Biochemist: The target is large ribosomal subunit protein uL29, with this sequence: MKTNKYVEELQAKSTTELNETLVAAKKELFNLRFQNATNQLDNTSRIKDVRKNIARIQTVISQKAKAAN

The starting binder is a nanobody, numbered sequentially along its chain: QVQLQESGGGLEQPGGSLRLSCATSGVSVGDIIIGWYRQAPGKQRELVATFGFGGRIGYADFVEGRFTISRDNAKNTVYLQMNGLRPEDTAVYYCHALEPDLETLEEVEYWGQGTQVTVSS

Modelled complex:
């Protein structure tokens, strides 16, 4: 199974760091959705990438929670 | 509840300046995306400037460097400094806030009542 570099970096983070990363990613998603109108650029690709990263962060948080049992 | 109160509008000459204020209550301005829209007679409301998370600022192309948005967290207030005013800047200017729910990724929008800016020739 191939592990991309981003997921490897997430797995090295503490649960506290992962939660901070998740909040930052969610805030960036809102920045992108709201700011589409101001610069008249289509941010669709960046929005998709940020959504994927949110899902990856949530998965790693879940995995660490299970392993801590 | 979130409330937005605009002030600072008025009548100005071309080339003049105005500073709009949006006093915010019911939420910290650091926890929302906040900015300014304007609506001229017979036109659709259009975005002027935004102040987003992490200090991410955006301006509409028509601003052309003439306006500056800023945020004062201690006063819970957002400003729009408008310089080089032109007759086409004549509009009602509205403060707009977007309060996200970071759990659901949904949001609630809030609008002020507006402040009139008139630039005469």
């Amino acid at each position: 199974m191939k592990t991309n570099k981003y997921v490897e970096e997430l797995q090295a983070k503490s649960t506290t760091e992962l939660n901070e990363t998740l909040v930052a990613a969610k805030k960036e998603l809102f920045n992108l959705r709201f700011q589409n109108a101001t610069n008249q650029l289509d941010n669709t690709s960046r929005i998709k990438d940020v959504r994927k990263n949110i899902a990856r962060i949530q998965t790693v948080i879940s995995q660490k929670a299970k392993a801590a049992n | 509840q979130v409330q937005l109160q605009e002030s600072g509008g008025g009548l100005e000459q071309p080339g003049g300046s105005l500073r709009l204020s949006c006093a915010t209550s019911g939420v910290s301005v650091g926890d929302i995306i906040i900015g300014w829209y304007r609506q001229a007679p017979g036109k659709q409301r259009e975005l002027v400037a935004t102040f987003g998370f992490g200090g991410r600022i955006g301006y509409a192309d028509f601003v052309e460097g003439r306006f500056t948005i800023s945020r004062d967290n201690a006063k819970n207030t957002v400003y729009l400094q408008m310089n080089g005013l032109r007759p086409e800047d004549t509009a009602v200017y509205y403060c707009h806030a977007l309060e996200p729910d970071l759990e659901t990724l949904e949001e609630v929008e809030y609008w002020g009542q507006g402040t009139q800016v008139t630039v005469s020739s």

Structural biologist: All the structures are predicted, and every binding outcome is inferred from them rather than measured.

Biochemist: The first mutant carries F53M and D101S. What do these replace?

Structural biologist: Binder Phe53, in CDR2, lies against target Lys27, Phe30 and Asn31, with a backbone hydrogen bond to Asn31. Asp101, in CDR3, only grazes Phe30. The pair is predicted to impair binding, and no reliable pose emerges. Flexible methionine may be a poor stand-in for a flat ring, though either substitution could be responsible. The starting design remains the parent.

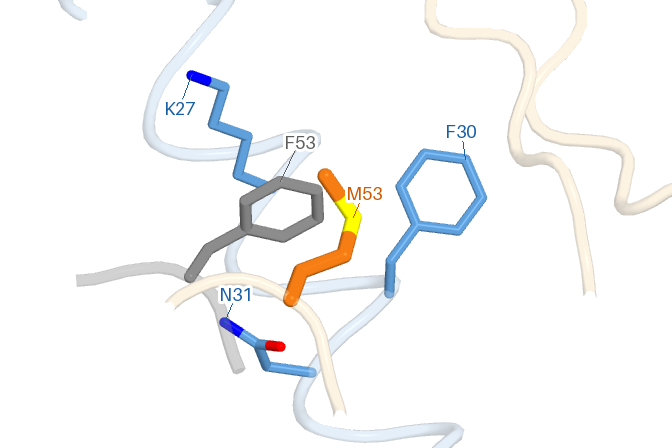
F53M beside target Lys27, Phe30 and Asn31, with the old side chain gray, the new one orange and target residues blue. Here and below, any dashes link polar atoms that lie close in one sampled model; the discussion ignores those that don't recur across predictions.

Biochemist: What about I33F with R56I?

Structural biologist: Ile33, in the binder's CDR1, touches target Phe30 and Phe34. Arg56, in CDR2, forms a salt bridge with target Glu28 and rests on Asn31. Predicted affinity decreases, so the parent stays. Added bulk or lost charge might matter in this background, but the pose is too uncertain to explain the result.

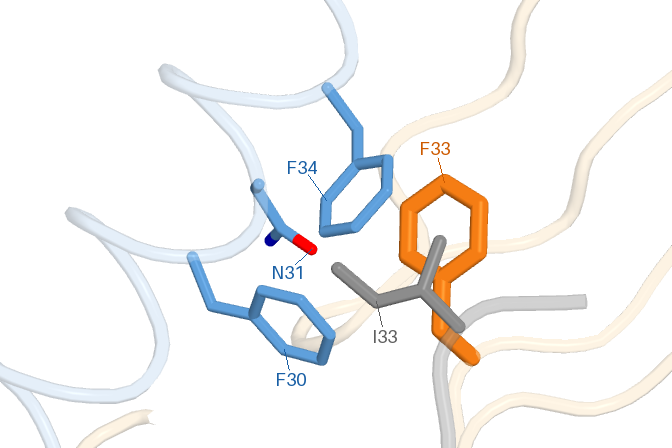
I33F with target Phe30, Asn31 and Phe34.

Biochemist: And F53D with P100M?

Structural biologist: Binder Phe53 and Pro100, in CDR3, both lean on target Phe30. This mutant ranks far worse, and its contacts cannot be assigned. Aspartate probably pays a price for shedding water beside an aromatic surface, while losing proline may loosen the loop.

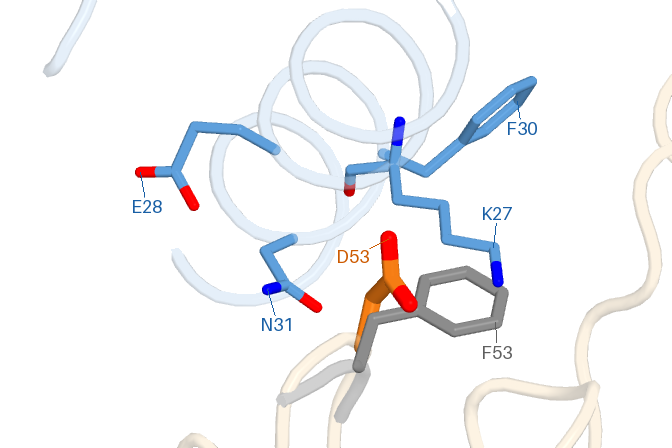
F53D laid onto the parent's pose, with target Lys27, Glu28, Phe30 and Asn31.

Biochemist: How do T50I, L98Y and P100M fare together?

Structural biologist: Binder Thr50, in CDR2, and Leu98, in CDR3, meet target Phe34, while Pro100 meets Phe30. The combination is predicted to be very harmful and gives no dependable pose. All three side chains grow, so crowding around the two target rings is plausible.

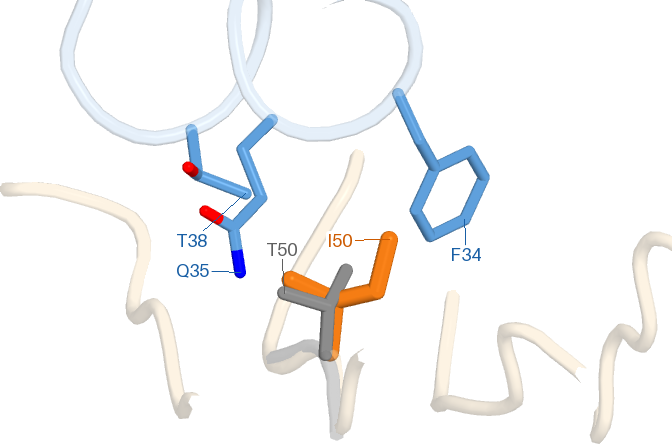
T50I placed on the parent's pose, near target Phe34, Gln35 and Thr38.

Biochemist: What happens with F53D, I57N and E106W?

Structural biologist: Binder Phe53 covers the patch around target Asn31, whereas Ile57 in CDR2 and Glu106 in CDR3 merely brush target Gln35 and Phe30, respectively. Predicted affinity decreases sharply, with no clear placement of the binder. Suspicion again falls on exchanging a ring for a charge, but that change is not isolated.

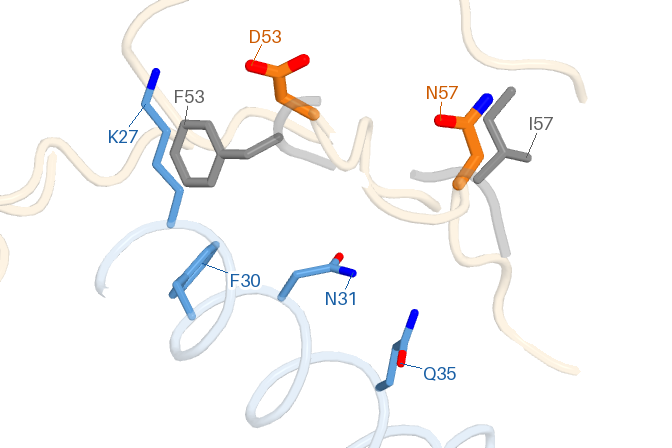
F53D and I57N with target Lys27, Phe30, Asn31 and Gln35.

Biochemist: And F53Y alongside P100M?

Structural biologist: Both original binder residues contact target Phe30. The mutant ranks worse, and its binding geometry is uncertain. Tyrosine keeps the ring, so the cost may come from its added hydroxyl or from losing the rigid proline.

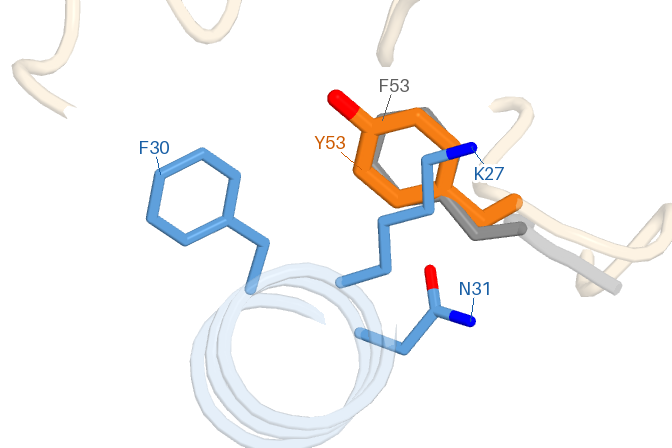
F53Y near target Lys27, Phe30 and Asn31.

Biochemist: What do L105K and E106D do in CDR3?

Structural biologist: Binder Leu105 sits against target Lys26 and Phe30 and makes a backbone hydrogen bond to Arg33. Its neighbor Glu106 hardly reaches Phe30. These substitutions are predicted to impair binding severely. There is no trustworthy pose, but a lysine near target Lys26 and Arg33 could be repelled where leucine offers nonpolar packing.

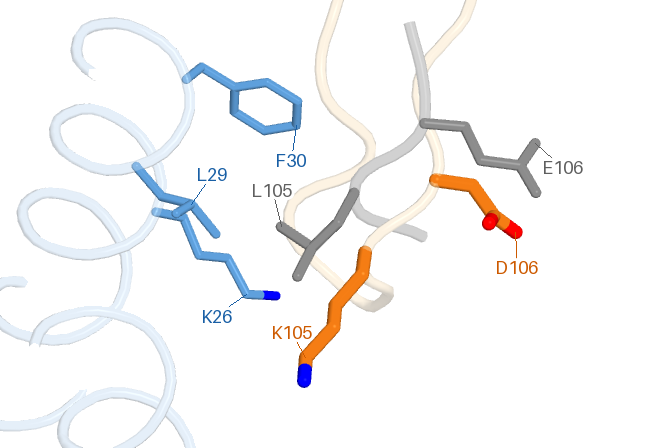
L105K and E106D with target Lys26, Leu29 and Phe30.

Biochemist: How about F53M with I57Y?

Structural biologist: Binder Phe53 spans target Lys27, Phe30 and Asn31, and binder Ile57 just skims Gln35. This mutant ranks far worse, without a settled pose. The drop exceeds that of the earlier F53M mutant, so the bulky tyrosine may add a penalty of its own.

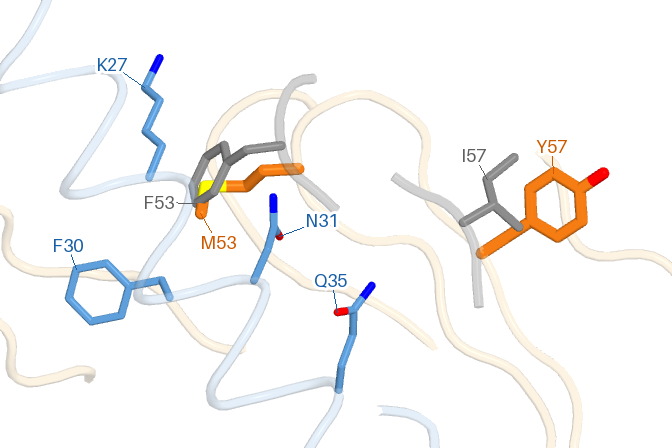
F53M and I57Y beside target Lys27, Phe30, Asn31 and Gln35.

Biochemist: And F53Y with R56Q?

Structural biologist: Binder Phe53 and Arg56 share target Asn31, and the arginine pairs with Glu28. The change is predicted to be harmful, and the new contacts are unresolved. Glutamine can form hydrogen bonds but no salt bridge, though the hydroxyl at binder position 53 could equally be the cause.

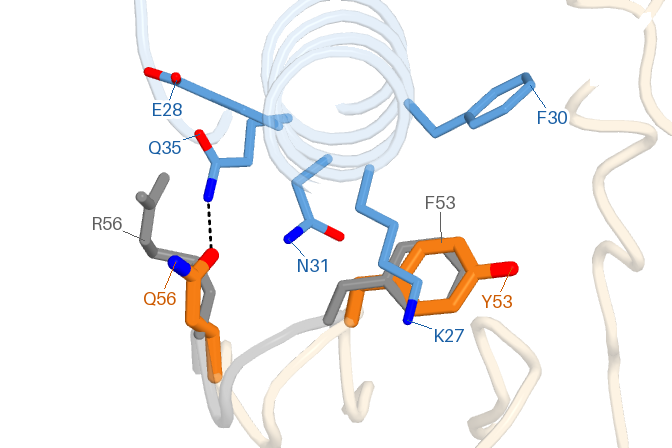
F53Y and R56Q with target Lys27, Glu28, Phe30, Asn31 and Gln35.

Biochemist: What comes of I33R, F53P and P100Y?

Structural biologist: All three original binder residues touch target Phe30, and Ile33 also reaches Phe34. Predicted affinity decreases steeply, leaving the starting design as the parent. No credible pose emerges, perhaps because a charge, a backbone constraint and a large ring together disrupt the surface facing Phe30.

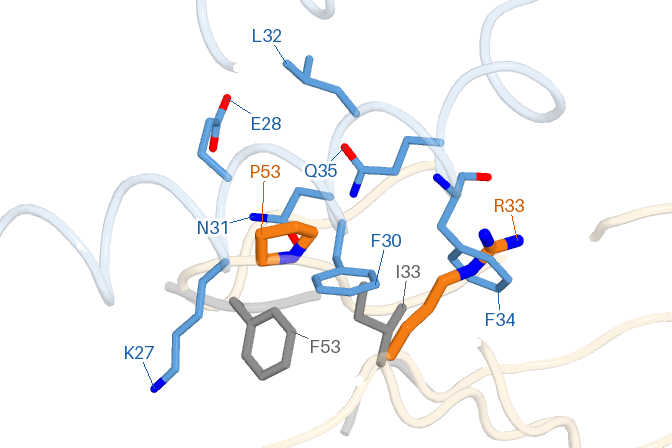
F53P and I33R laid onto the parent's pose, with target Lys27, Glu28, Phe30, Asn31, Leu32, Phe34 and Gln35.

Biochemist: How about G58I with E106D?

Structural biologist: Binder Gly58, in CDR2, has only glancing contact with target Gln35, as binder Glu106 does with Phe30. The pair is predicted to improve binding greatly, and this mutant becomes the parent. Binder Ile58 now nestles against target Gln35 and Gln40, while binder Asp106 stays marginal. Elsewhere in the binder, Arg56 gains a hydrogen bond to target Gln35, and His96 loses its contact with target Phe34.

Isoleucine probably fills space that glycine leaves empty, since even polar glutamines have methylene groups to pack against. The two substitutions are not separated, but the presence of E106D here suggests that L105K is the main liability in their earlier pairing.

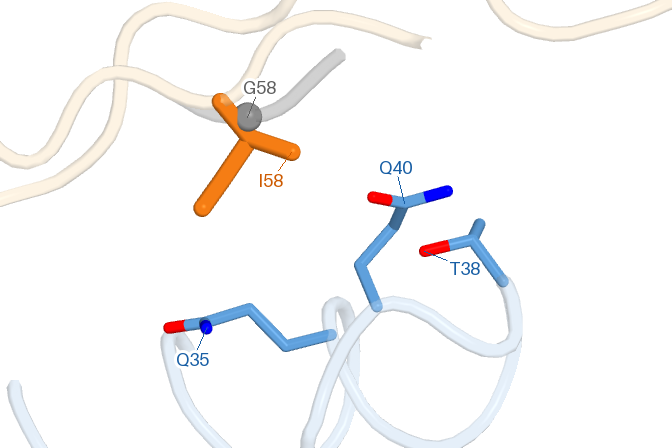
G58I with target Gln35, Thr38 and Gln40.

Biochemist: On that parent, what do I33V and L105A do?

Structural biologist: Binder Ile33 contacts target Phe30 and Phe34, and binder Leu105 lies over Lys26 and Phe30. The mutant ranks far worse and cannot be placed reliably. Both side chains shrink, which likely leaves gaps around Phe30.

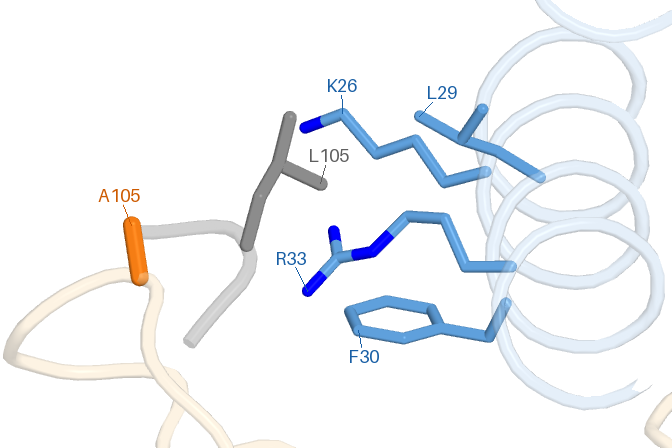
L105A placed on the parent's pose, with target Lys26, Leu29, Phe30 and Arg33.

Biochemist: And D31E with F53Y?

Structural biologist: Binder Asp31, in CDR1, has no consistent target contact, while binder Phe53 still meets Lys27, Phe30 and Asn31. The pair is predicted to be very harmful, with no convincing pose. Tyrosine at binder position 53 now fares poorly with three different partners, suggesting that the site accommodates its hydroxyl badly.

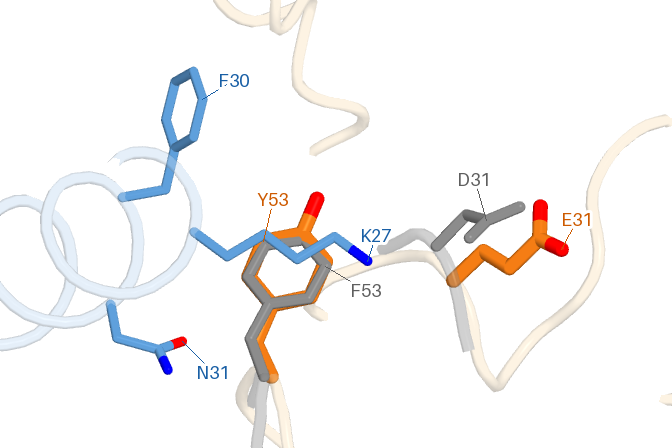
F53Y and D31E with target Lys27, Phe30 and Asn31.

Biochemist: What about F53Q and R56Y?

Structural biologist: Binder Phe53 holds the same patch, and binder Arg56 engages target Glu28, Asn31 and Gln35. Predicted affinity decreases markedly, and the arrangement becomes uncertain. A ring at binder position 56 apparently cannot make up for the one removed at 53.

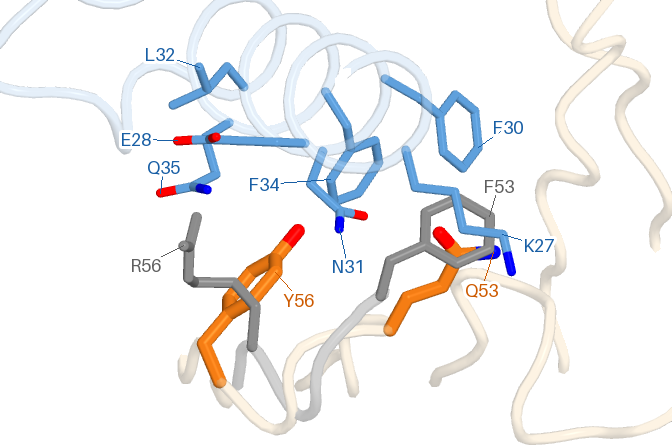
R56Y and F53Q among target Lys27, Glu28, Phe30, Asn31, Leu32, Phe34 and Gln35.

Biochemist: How do R56S, I58V and L105D compare with the parent?

Structural biologist: There, binder Arg56 pairs with target Glu28, Ile58 rests on target Gln35 and Gln40, and Leu105 engages target Lys26, Phe30 and Arg33. The mutant ranks far worse and is not kept. Binder Ser56 retains a hydrogen bond to Gln35 but loses the salt bridge, and Val58 still reaches both target glutamines. Binder Asp105 only grazes Phe30 and Arg33, losing the backbone hydrogen bond, although binder Glu107 gains contact with Phe30. A short, charged side chain probably cannot replace leucine's nonpolar surface, but the other substitutions may contribute.

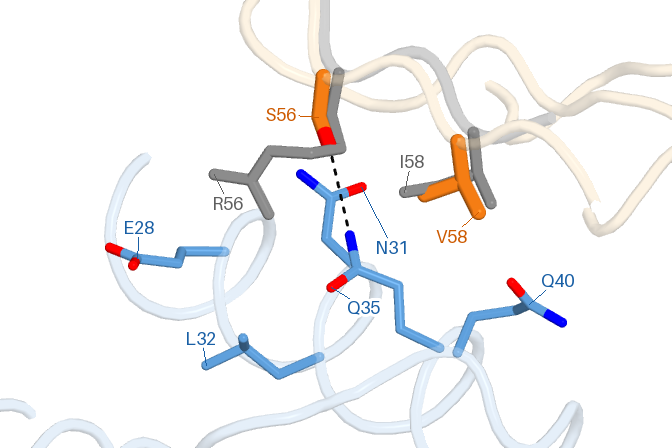
R56S and I58V with target Glu28, Asn31, Leu32, Gln35 and Gln40.

Biochemist: What happens with G30L and G52L?

Structural biologist: Binder Gly30, in CDR1, makes no lasting target contact, and Gly52, in CDR2, scarcely meets target Asn31. Predicted affinity increases, and both substitutions pass into the parent. Binder Leu52 lies across target Asn31, Phe34 and Gln35, and binder Ile58 now reaches Phe34 too. Binder Leu30 still lacks a steady contact, so fuller packing around Phe34 is the likelier explanation, though an indirect effect through CDR1 remains possible.

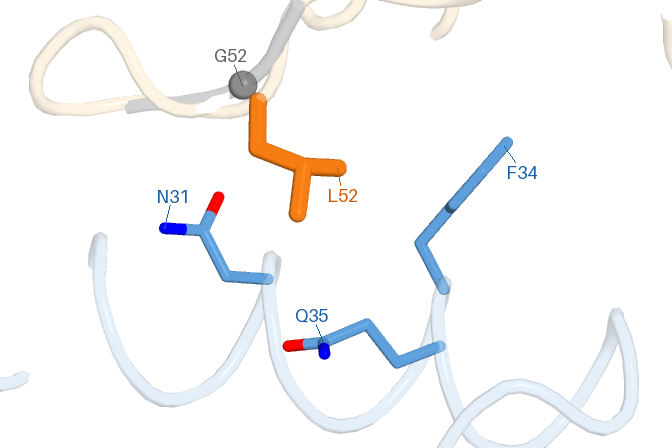
G52L beside target Asn31, Phe34 and Gln35.

Biochemist: And I33F, R56I and E107Y?

Structural biologist: Binder Ile33 touches both target phenylalanines, while binder Arg56 and Glu107, in CDR3, form salt bridges with target Glu28 and Arg33, respectively. The set is predicted to be harmless, ranking about the same, so the parent is retained. Binder Phe33 keeps both ring contacts and adds target Asn31. Both bridges vanish, with Ile56 just brushing target Asn31 and Gln35, and Tyr107 target Phe30. Extra packing may offset the lost charge pairs. Since I33F with R56I ranks worse in the starting design, their effect seems to depend on the surrounding residues.

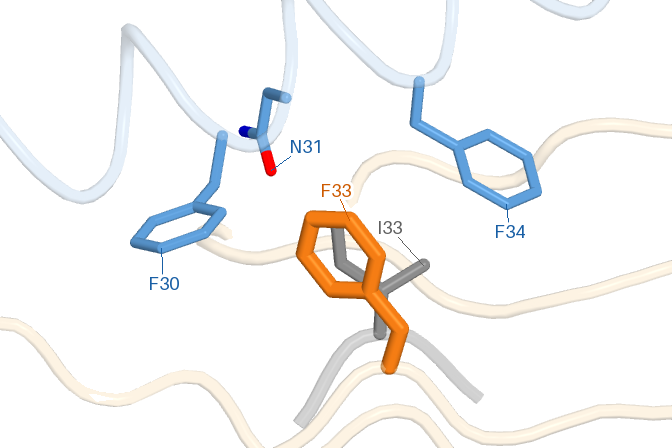
I33F near target Phe30, Asn31 and Phe34.

Biochemist: What about T50S, L98V and L105Y?

Structural biologist: Binder Thr50 and Leu98 contact target Phe34, and binder Leu105 covers Lys26 and Phe30 with a backbone hydrogen bond to Arg33. The combination is predicted to be helpful and is carried forward. The smaller Ser50 and Val98 still touch Phe34, while Tyr105 preserves leucine's interactions and adds target Leu29. Its broad, uncharged ring plausibly covers this stretch of helix in a way that lysine, alanine and aspartate cannot. Trimming the other two side chains may also ease crowding, so no single substitution gets the credit.

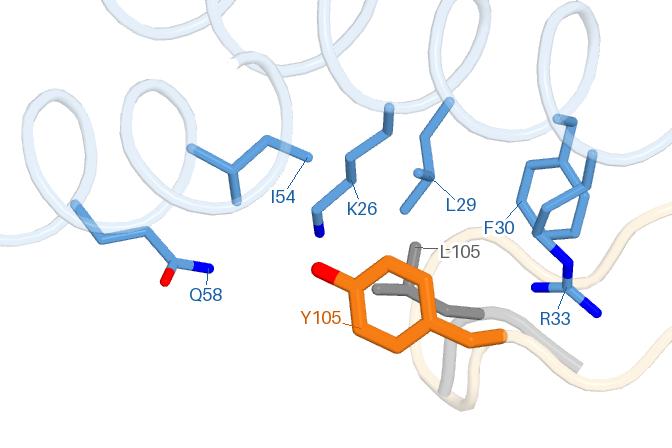
L105Y with target Lys26, Leu29, Phe30, Arg33, Ile54 and Gln58.

Biochemist: Which design ranks best overall?

Structural biologist: The one carrying G30L, T50S, G52L, G58I, L98V, L105Y and E106D. It has a confidently predicted interface and ranks far better than the start: QVQLQESGGGLEQPGGSLRLSCATSGVSVLDIIIGWYRQAPGKQRELVASFLFGGRIIYADFVEGRFTISRDNAKNTVYLQMNGLRPEDTAVYYCHAVEPDLETYDEVEYWGQGTQVTVSS

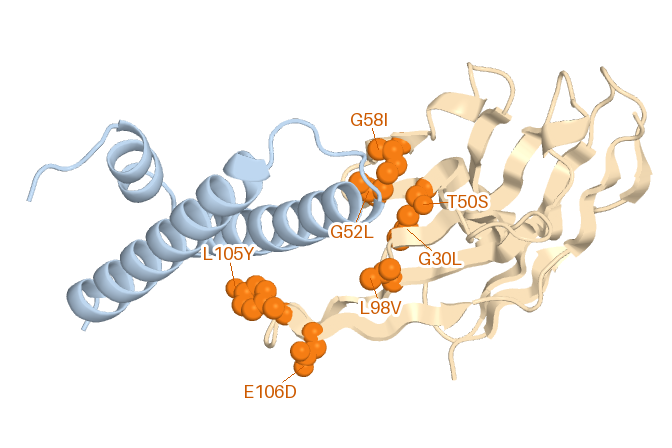
The whole final complex, with the target pale blue, the binder pale orange and side chains that differ from the start as orange spheres.

Biochemist: So what does this target want from a binder?

Structural biologist: The predictions favor close, largely nonpolar packing around the helical face bearing target Phe30 and Phe34. Binder Ile33 touches both rings. Binder Pro100, Leu102 and Tyr105 surround the first, and Leu47, Ser50, Leu52, Ile58 and Val98 surround the second. Favored designs have aliphatic side chains instead of glycine at 52 and 58, compact ones at 50 and 98, and leucine or tyrosine at 105.

Backbone hydrogen bonds link binder Phe53, Leu102 and Tyr105 to target Asn31, Lys26 and Arg33, respectively. Binder Arg56 and Glu107 supply salt bridges that seem dispensable in at least one combination, and Arg56 also sits near the like charge of target Arg46.

Every mutant combines substitutions, so advice on single positions is an inference. Still, the predictions favor keeping binder Phe53 and Pro100, since every mutant replacing either ranks worse, and avoiding a charged or very small residue at 105, arginine or valine at 33, and enlargement of 50 and 98 together.